The surface covered by this binder was made mostly of loops, joining the two ends of the target chain to a nearby stretch of strand and helix. The target was a host attachment protein from Marinicaulis, possibly a single domain of it, and the binder was a helical miniprotein of 88 residues.

Target sequence: MKLPKRTTWFLIADSAKSRIIESSGPHGTWSKIEDVADDDARKPSRDLGRDRPARGRTIGTGAPFAVEGGSEHDKAGQDFLVDCAQEVAEADRKGRFDQLVVAAPPAALGILRKKLPAETTAKLIGVYDKDLTNENERDLHEYFLGKLEHW

Starting binder sequence: SLPLPYRLYEAAHEVWARINRDPEDFSEETREVVRRHLDRFDRLFPDERAGEGDFVRAFRDFLAAVERELPEDERRAAFRIVAAALAQ

The predicted pose of the binder on its target:
């Protein structure tokens, strides 16, 4: 009798990169489905003028301006992560996976978890607040064999 | 519908999934108890001598461990998860 097979997606992301790996189990397949980098999040904004200084701002309003925060770079990273969550949610609606693991640094993880639908969140079987986007695929597999162990 | 061995395994696996989804809600001791019992199921599936009765015993041992070894609120959570999984 064989162990039950489940299709598990591993979403590994930060504000600039995402990777999706599909696995049939700890000792089953381990295959890259997607590897995306958001050039806008890594590069300066195309210069929507706002970075230029808001220049105008002299000046007098430093505190509110500073708190307004969110450079175009920060917003691009947030938009990238929202798009990642929407992609995973769409794949879930299409039945592409049975289980989900998410690994991302804390701020990115917060955005992803906020944007994932409830039905997709119910499929989570592991949540890791760590940026693993630069690990090779073998090291990722070994990491989850040690941390999650069963999927 | 799945055969009974798979349904029993899935119920235990749902507890494991919840522990790893919400690790702050469960002790490491609880995690170790559940892991140990999942390892037993993993050994039963490839065992050509194993029958349905072996899976029933493994599951009873799992539930007994949950009752005996888990803190009260973690035990209640685990039983609730198992009950929901078996009701499907």
């Amino acid at each position: 009798m064989k162990l039950p097979k489940r299709t598990t997606w591993f979403l590994i992301a930060d504000s600039a990169k995402s990777r999706i790996i599909e696995s049939s189990g700890p000792h089953g397949t381990w295959s890259k489905i997607e590897d995306v980098a958001d050039d806008d999040a890594r590069k300066p904004s195309r210069d929507l003028g706002r970075d230029r200084p808001a220049r105008g701002r002299t000046i007098g309003t430093g505190a509110p301006f500073a708190v307004e925060g969110g450079s175009e770079h920060d917003k691009a990273g947030q938009d990238f992560l929202v798009d990642c969550a929407q992609e995973v949610a769409e794949a879930d609606r299409k039945g592409r996976f049975d289980q989900l693991v998410v690994a991302a640094p804390p701020a990115a993880l917060g955005i992803l978890r906020k944007k994932l639908p409830a039905e997709t969140t119910a499929k989570l079987i592991g949540v890791y607040d760590k940026d693993l986007t630069n690990e090779n695929e073998r090291d990722l597999h070994e990491y989850f064999l040690g941390k999650l162990e069963h999927w | 519908s799945l055969p009974l061995p798979y349904r029993l395994y899935e119920a235990a696996h749902e507890v494991w999934a919840r522990i790893n989804r919400d690790p702050e809600d469960f002790s490491e001791e609880t995690r170790e108890v559940v892991r140990r019992h999942l390892d037993r199921f993993d050994r039963l599936f490839p065992d050509e001598r194993a029958g349905e009765g072996d899976f029933v015993r493994a599951f009873r041992d799992f539930l007994a461990a949950v009752e005996r070894e888990l803190p009260e609120d973690e035990r209640r959570a685990a039983f609730r998860i198992v009950a929901a999984a078996l009701a499907q």

The structures and the direction of every binding change came from computation, with no measurement to confirm them. Each candidate was built from and compared with the reference, the leading design at that point.

The first candidate changed P to V at position 5, Y to E at 9, R to N at 21 and D to S at 42. The binder's P5 and Y9 had rested on the target's M1 and P4. R21 had touched target L124 and hydrogen-bonded to the backbone of A122, while D42 had bonded to target H150. The predicted effect was strongly negative. No reliable bound arrangement emerged, so the changes could not be judged separately.

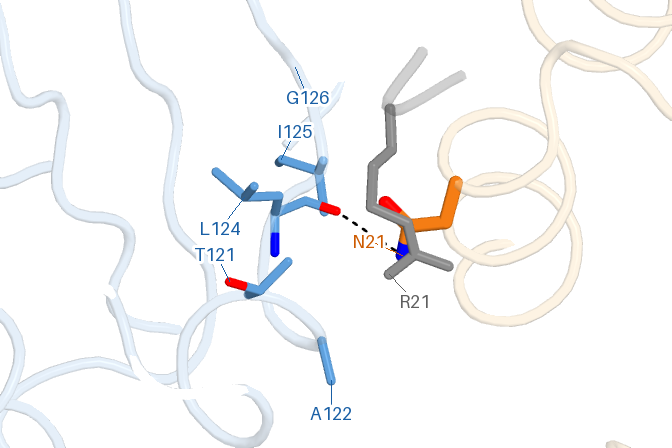
R to N at position 21 near target A122 and L124, with the old side chain gray, the new one orange and target residues blue. Dashes in these pictures mark polar contacts in a single prediction; some don't hold up in repeat predictions, and the text doesn't count them.

Next came A to V at position 17, which had touched the target's I125, again with R to N at 21. The predicted effect was sharply negative, and the binder's placement became uncertain. Branched valine may have crowded the site, or asparagine may have lacked arginine's reach.

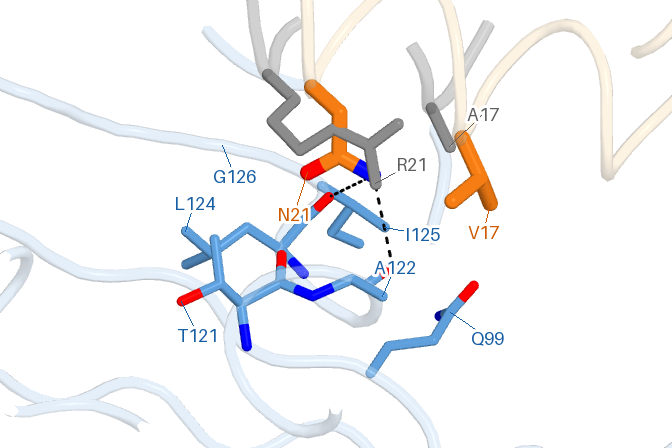
A to V at position 17 and R to N at 21, near target A122, L124 and I125.

R to F at position 21 was paired with L to Q at 38, replacing side chains that had lain against target L124 and H150, respectively. This had a large negative predicted effect and gave no dependable complex. Phenylalanine cannot donate arginine's hydrogen bond and glutamine is more polar than leucine, so either could have mattered.

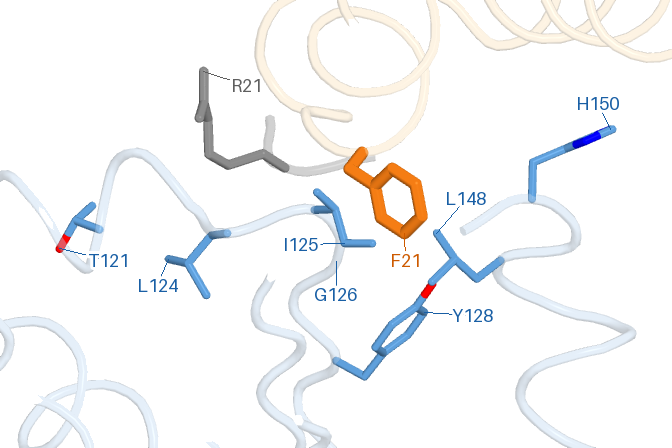
R to F at position 21, overlaid on the earlier pose, near target L124 and I125.

Another candidate changed W to M at position 16 and A to V at 85, away from the interface. The binder's W16 had leaned on target H150 and hydrogen-bonded to the backbones of L148 and H150. The predicted effect was negative. M16 kept no lasting contact, though binder Y9 reached target L3. The site probably suited a ring bearing a hydrogen-bond donor.

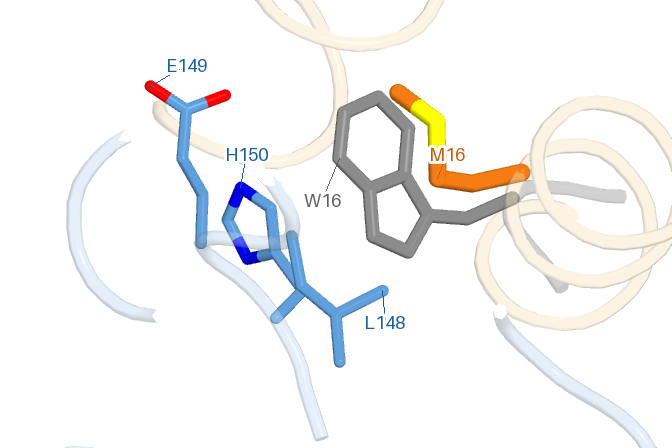
W to M at position 16, beside target L148, E149 and H150.

A to V at position 85 was then combined with D to E at 42, where aspartate had hydrogen-bonded to target H150. The predicted effect was positive, and both changes entered the reference. E42 kept the bond and also nestled against target L3 and H150, plausibly because its extra carbon let it span the two ends of the target chain. Binder Y9 again met target L3, while binder R31 lost a salt bridge to target E149.

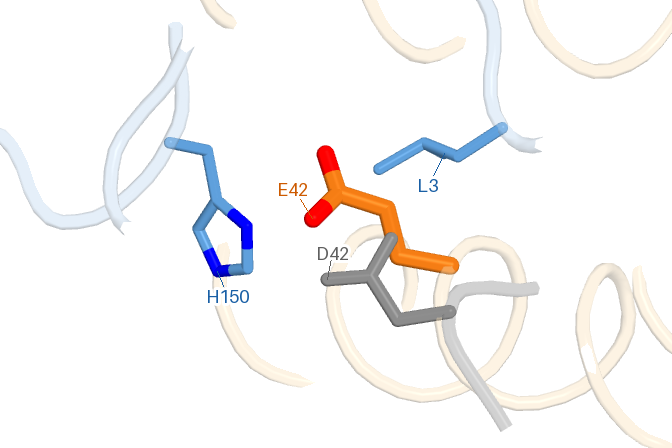
D to E at position 42, with target L3 and H150.

N to L at position 20 came with F to M at 45. The binder's N20 had touched target L148 and made a backbone-to-backbone hydrogen bond with V127. F45 had made such a bond with target M1 and covered M1 through P4. The predicted effect was strongly negative, with no trustworthy placement. Backbone bonds need no particular side chain, so altered fit was a likelier cause.

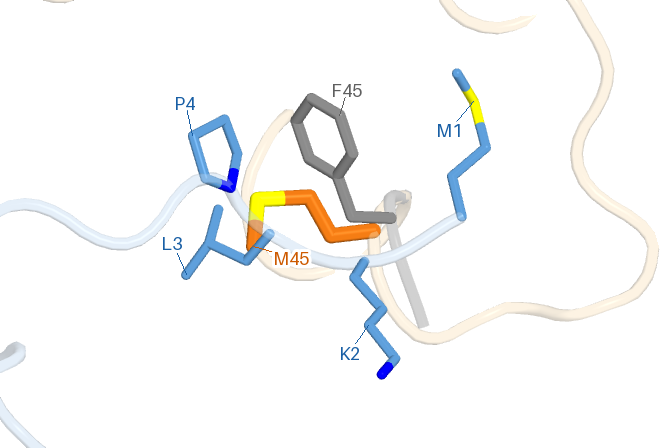
F to M at position 45, overlaid on the earlier pose, with target M1 through P4.

The next candidate changed D to E at position 39 and P to N at 46. These residues had touched target H150 and grazed target M1, respectively. The predicted effect was neutral, and the reference stayed. E39 added a hydrogen bond to H150 and N46 made no lasting contact. Gains elsewhere may have been offset by losses such as binder F45's backbone bond to target M1.

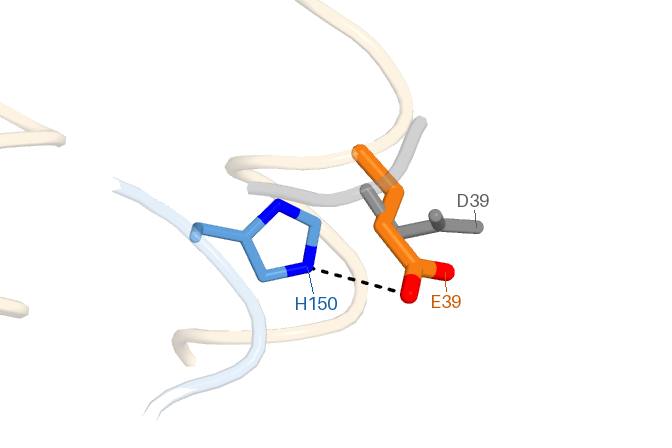
D to E at position 39, beside target H150.

D to T at position 22 replaced a salt-bridge partner of target R113, while D to M at 39 replaced a neighbor of target H150. Again the predicted effect was about neutral, and neither was kept. T22 fell out of contact and M39 still touched H150, suggesting that neither acidic group was essential.

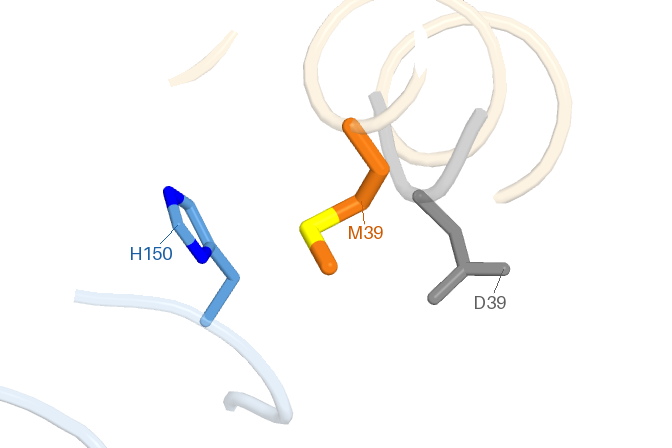
D to M at position 39, beside target H150.

Y to W at position 6 was tried with R to A at 35. The binder's Y6 had lain on target M1 and P4 and hydrogen-bonded to the backbone of K2, while R35 had formed a salt bridge with target E149. The predicted effect was heavily negative. W6 retained the packing without the bond, and A35 only brushed target H150. Losing polar anchors at both ends of the target chain was a likely cause.

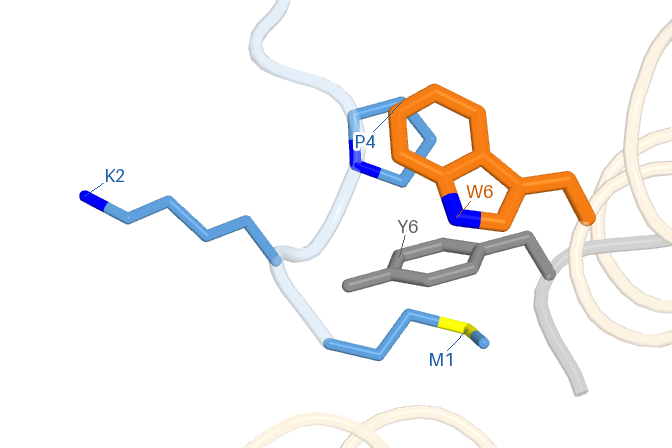
Y to W at position 6, with target M1, K2 and P4.

R to A at position 35 returned with N to S at 20, replacing the residues beside target E149 and beside V127 and L148. A strongly negative effect was predicted. S20 touched target I125 instead, and A35 again fell short of E149. Both smaller side chains probably left gaps, and the shared alanine cast suspicion on position 35.

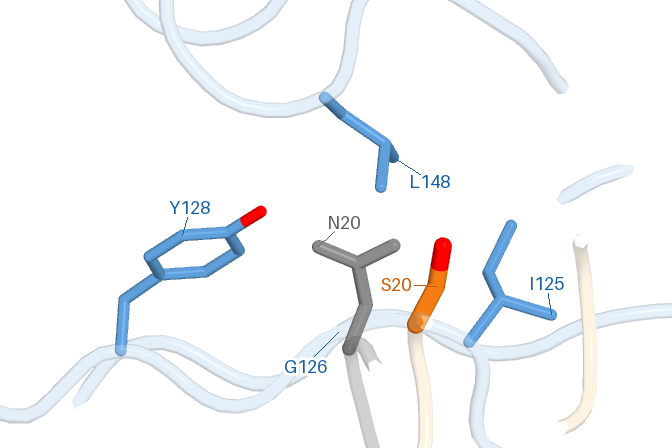
N to S at position 20, near target I125 and L148.

One candidate combined E to Q at position 14, W to Y at 16, E to P at 28 and D to N at 39. Binder W16 had touched target L148 and H150, bonding to the latter's backbone, and D39 had touched H150. The other two had no stable contacts. The predicted effect was positive, and all four joined the reference. Y16 kept the packing and bonded to L148's backbone, while N39 hydrogen-bonded to H150. Binder H13 gained a bond to target Q99, and binder R21 lost its bond to target A122. Tyrosine offered the ring and donor that methionine had lacked, though no single change could be credited.

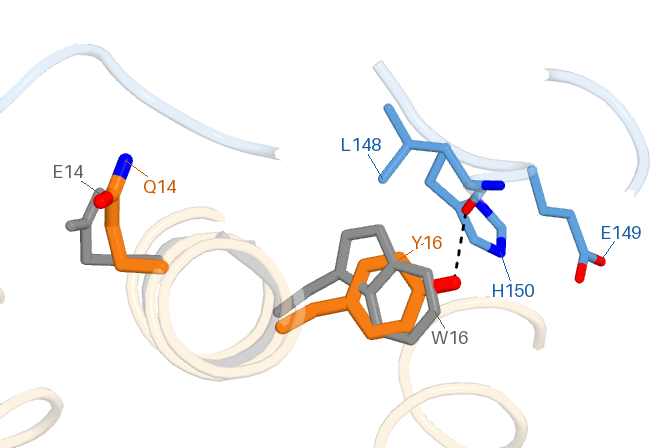
W to Y at position 16 and E to Q at 14, with target L148, E149 and H150.

H to D at position 13 accompanied R to W at 21. The binder's H13 had touched target R6 and bonded to Q99, and R21 had rested on target L124. The predicted effect was markedly negative, and no convincing complex formed in the model. Aspartate may have offered too little surface, or tryptophan too much rigid bulk.

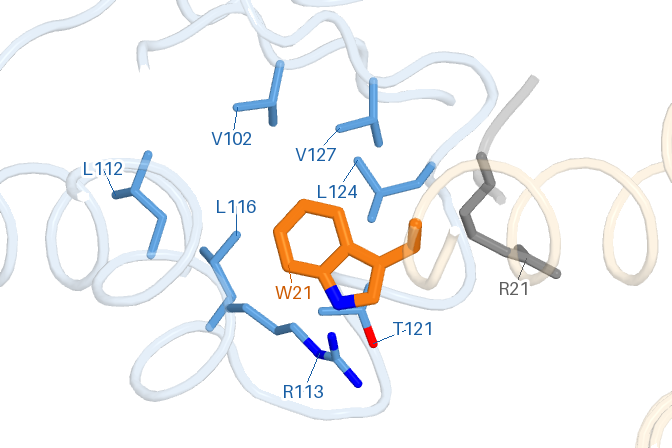
R to W at position 21, near target R113, T121, L124 and V127.

R to Y at position 21, beside target L124, was joined by R to S at 31, which had hydrogen-bonded to the backbone of target K147. Here too the predicted effect was strongly negative and the placement unresolved. Both changes removed a long, flexible, positive side chain that may have been needed to reach backbone oxygens.

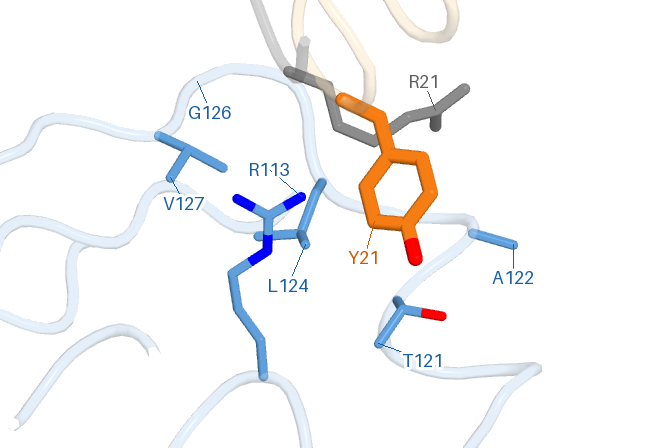
R to Y at position 21, near target T121, A122 and L124.

Then came H to F at position 13, next to target R6 and Q99, and R to H at 35, the salt-bridge partner of target E149. The predicted effect was positive, and the pair was carried forward. F13 settled against target R6, Q99, I125, H150 and W151, while H35 touched and hydrogen-bonded to E149 and H150. Binder R31 regained its salt bridge to E149, and binder N39 lost its bond to H150. The phenyl ring probably filled a partly hydrophobic hollow while histidine preserved polar contact, but their shares were not separated.

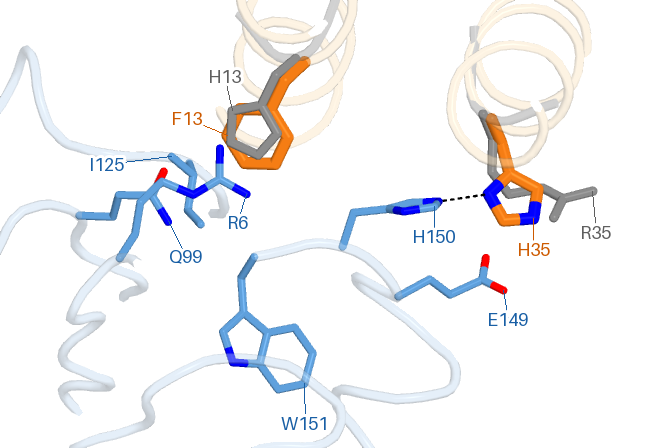
H to F at position 13 and R to H at 35, with target R6, Q99, I125, E149, H150 and W151.

A further candidate changed E to N at position 10, H to N at 35, L to Q at 38 and F to Q at 45. Binder E10 had salt-bridged to target R6, H35 had held E149 and H150, L38 had touched H150, and F45 had covered M1 through L3. The predicted effect was large and negative. N10 scarcely reached R6, N35 lost contact, Q38 stayed on H150 and Q45 kept only L3. Binder Y6 also released target M1 and K2, suggesting a loosened grip on the N-terminus.

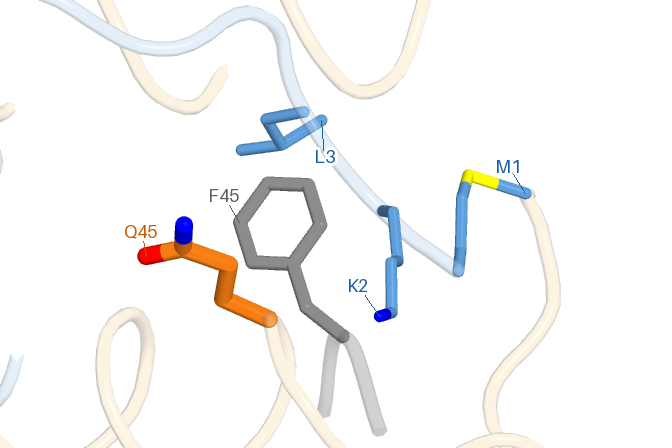
F to Q at position 45, with target M1, K2 and L3.

F to Y at position 45 and F to L at 55 altered two binder rings that had touched target M1, with F45 also covering K2 and L3. The predicted effect was negative. The packing partners stayed the same, but position 45 lost its backbone bond to M1, and binder Y9 left target P4. The added hydroxyl or the smaller leucine may have shifted the target's N-terminus.

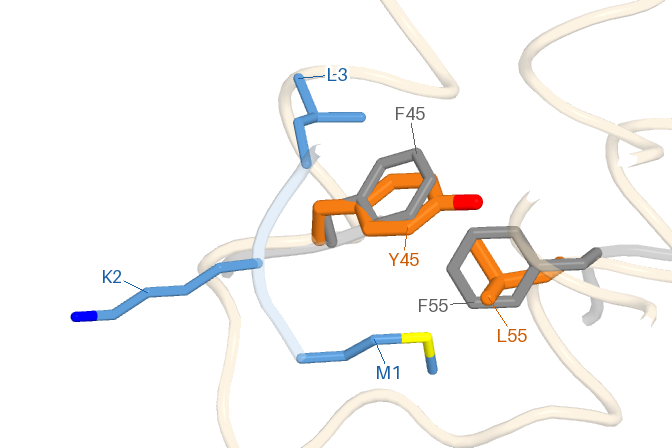
F to Y at position 45 and F to L at 55, with target M1, K2 and L3.

N to E at position 20 was combined with E to S at 42. These residues had engaged target V127 and L148, and target L3 and H150, respectively. The predicted effect was strongly negative, leaving no credible bound arrangement. Serine was probably too short to bridge L3 and H150, and glutamate may have fitted poorly beside L148.

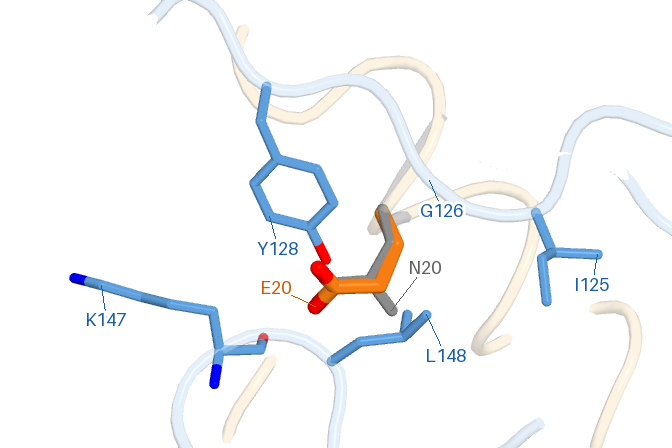
N to E at position 20, overlaid on the earlier pose, near target I125, K147 and L148.

D to W at position 22, the partner of target R113, came with E to A at 42, the link between target L3 and H150. The predicted effect was steeply negative. W22 spread over target R113, T121, L124 and V127, but A42 kept only L3, and binder N20 lost target V127 and L148. The new packing apparently could not offset those losses.

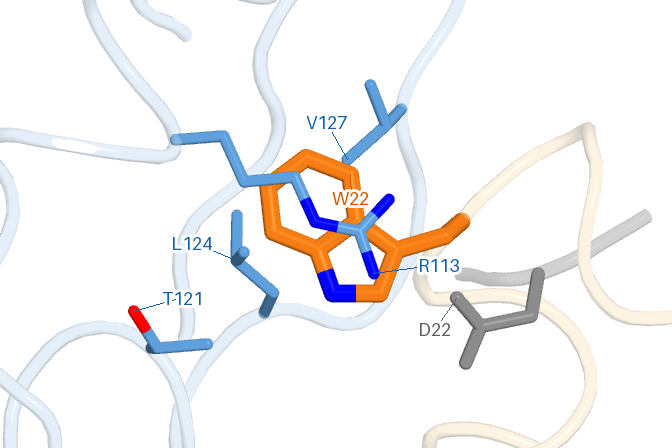
D to W at position 22, with target R113, T121, L124 and V127.

Y to F at position 6 was paired with F to L at 13. Binder Y6 had touched target M1 and P4 and bonded to K2's backbone, while F13 had occupied the hollow by target I125 and W151. The predicted effect was strongly negative, and the binder could not be placed reliably. The missing hydroxyl, the missing ring at 13, or both may have been responsible.

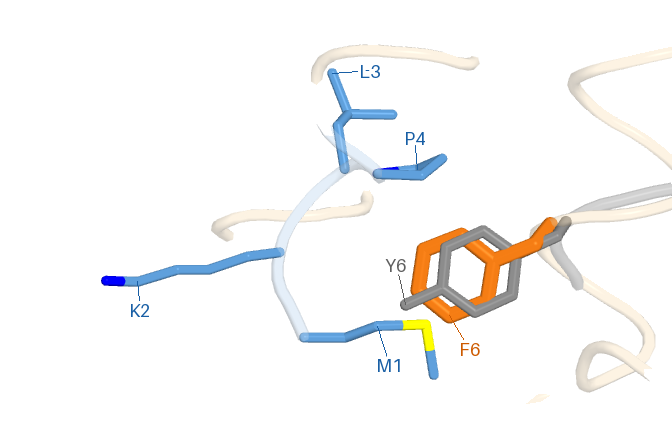
Y to F at position 6, with target M1 through P4.

The best design overall therefore differed from the start by F13, Q14, Y16, P28, H35, N39, E42 and V85. Their combined predicted effect was strongly positive, and the interface was modelled with confidence.

Final binder sequence: SLPLPYRLYEAAFQVYARINRDPEDFSPETREVVHRHLNRFERLFPDERAGEGDFVRAFRDFLAAVERELPEDERRAAFRIVAAVLAQ

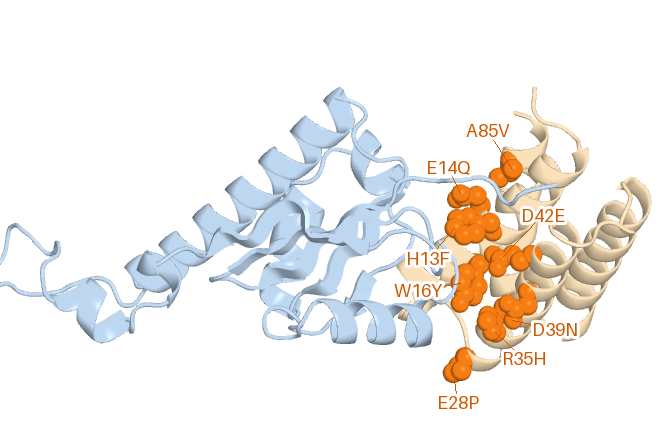
The whole final complex, with the target pale blue, the binder pale orange and side chains that differ from the start as orange spheres.

The predictions favored a binder that held both ends of the target chain, although changes always came in groups and individual preferences remained inferences. At the target's N-terminus they favored tyrosine at binder position 6, phenylalanine at 45 and 55, and an acid at 10 facing target R6. Phenylalanine at 13 suited the hollow by target I125 and W151.

Around the target's C-terminal residues, they favored a hydrogen-bonding aromatic at binder position 16, arginine at 31, histidine at 35, leucine at 38 and glutamate at 42. Position 39 was tolerant. Along target L124 to V127, they favored keeping the binder's A17, N20 and R21, since every candidate that altered one was predicted to bind far worse. They also argued against shortening 35 or 42 to alanine or a small polar residue, removing the ring at 13, 16 or 45, and giving up the hydroxyl at 6.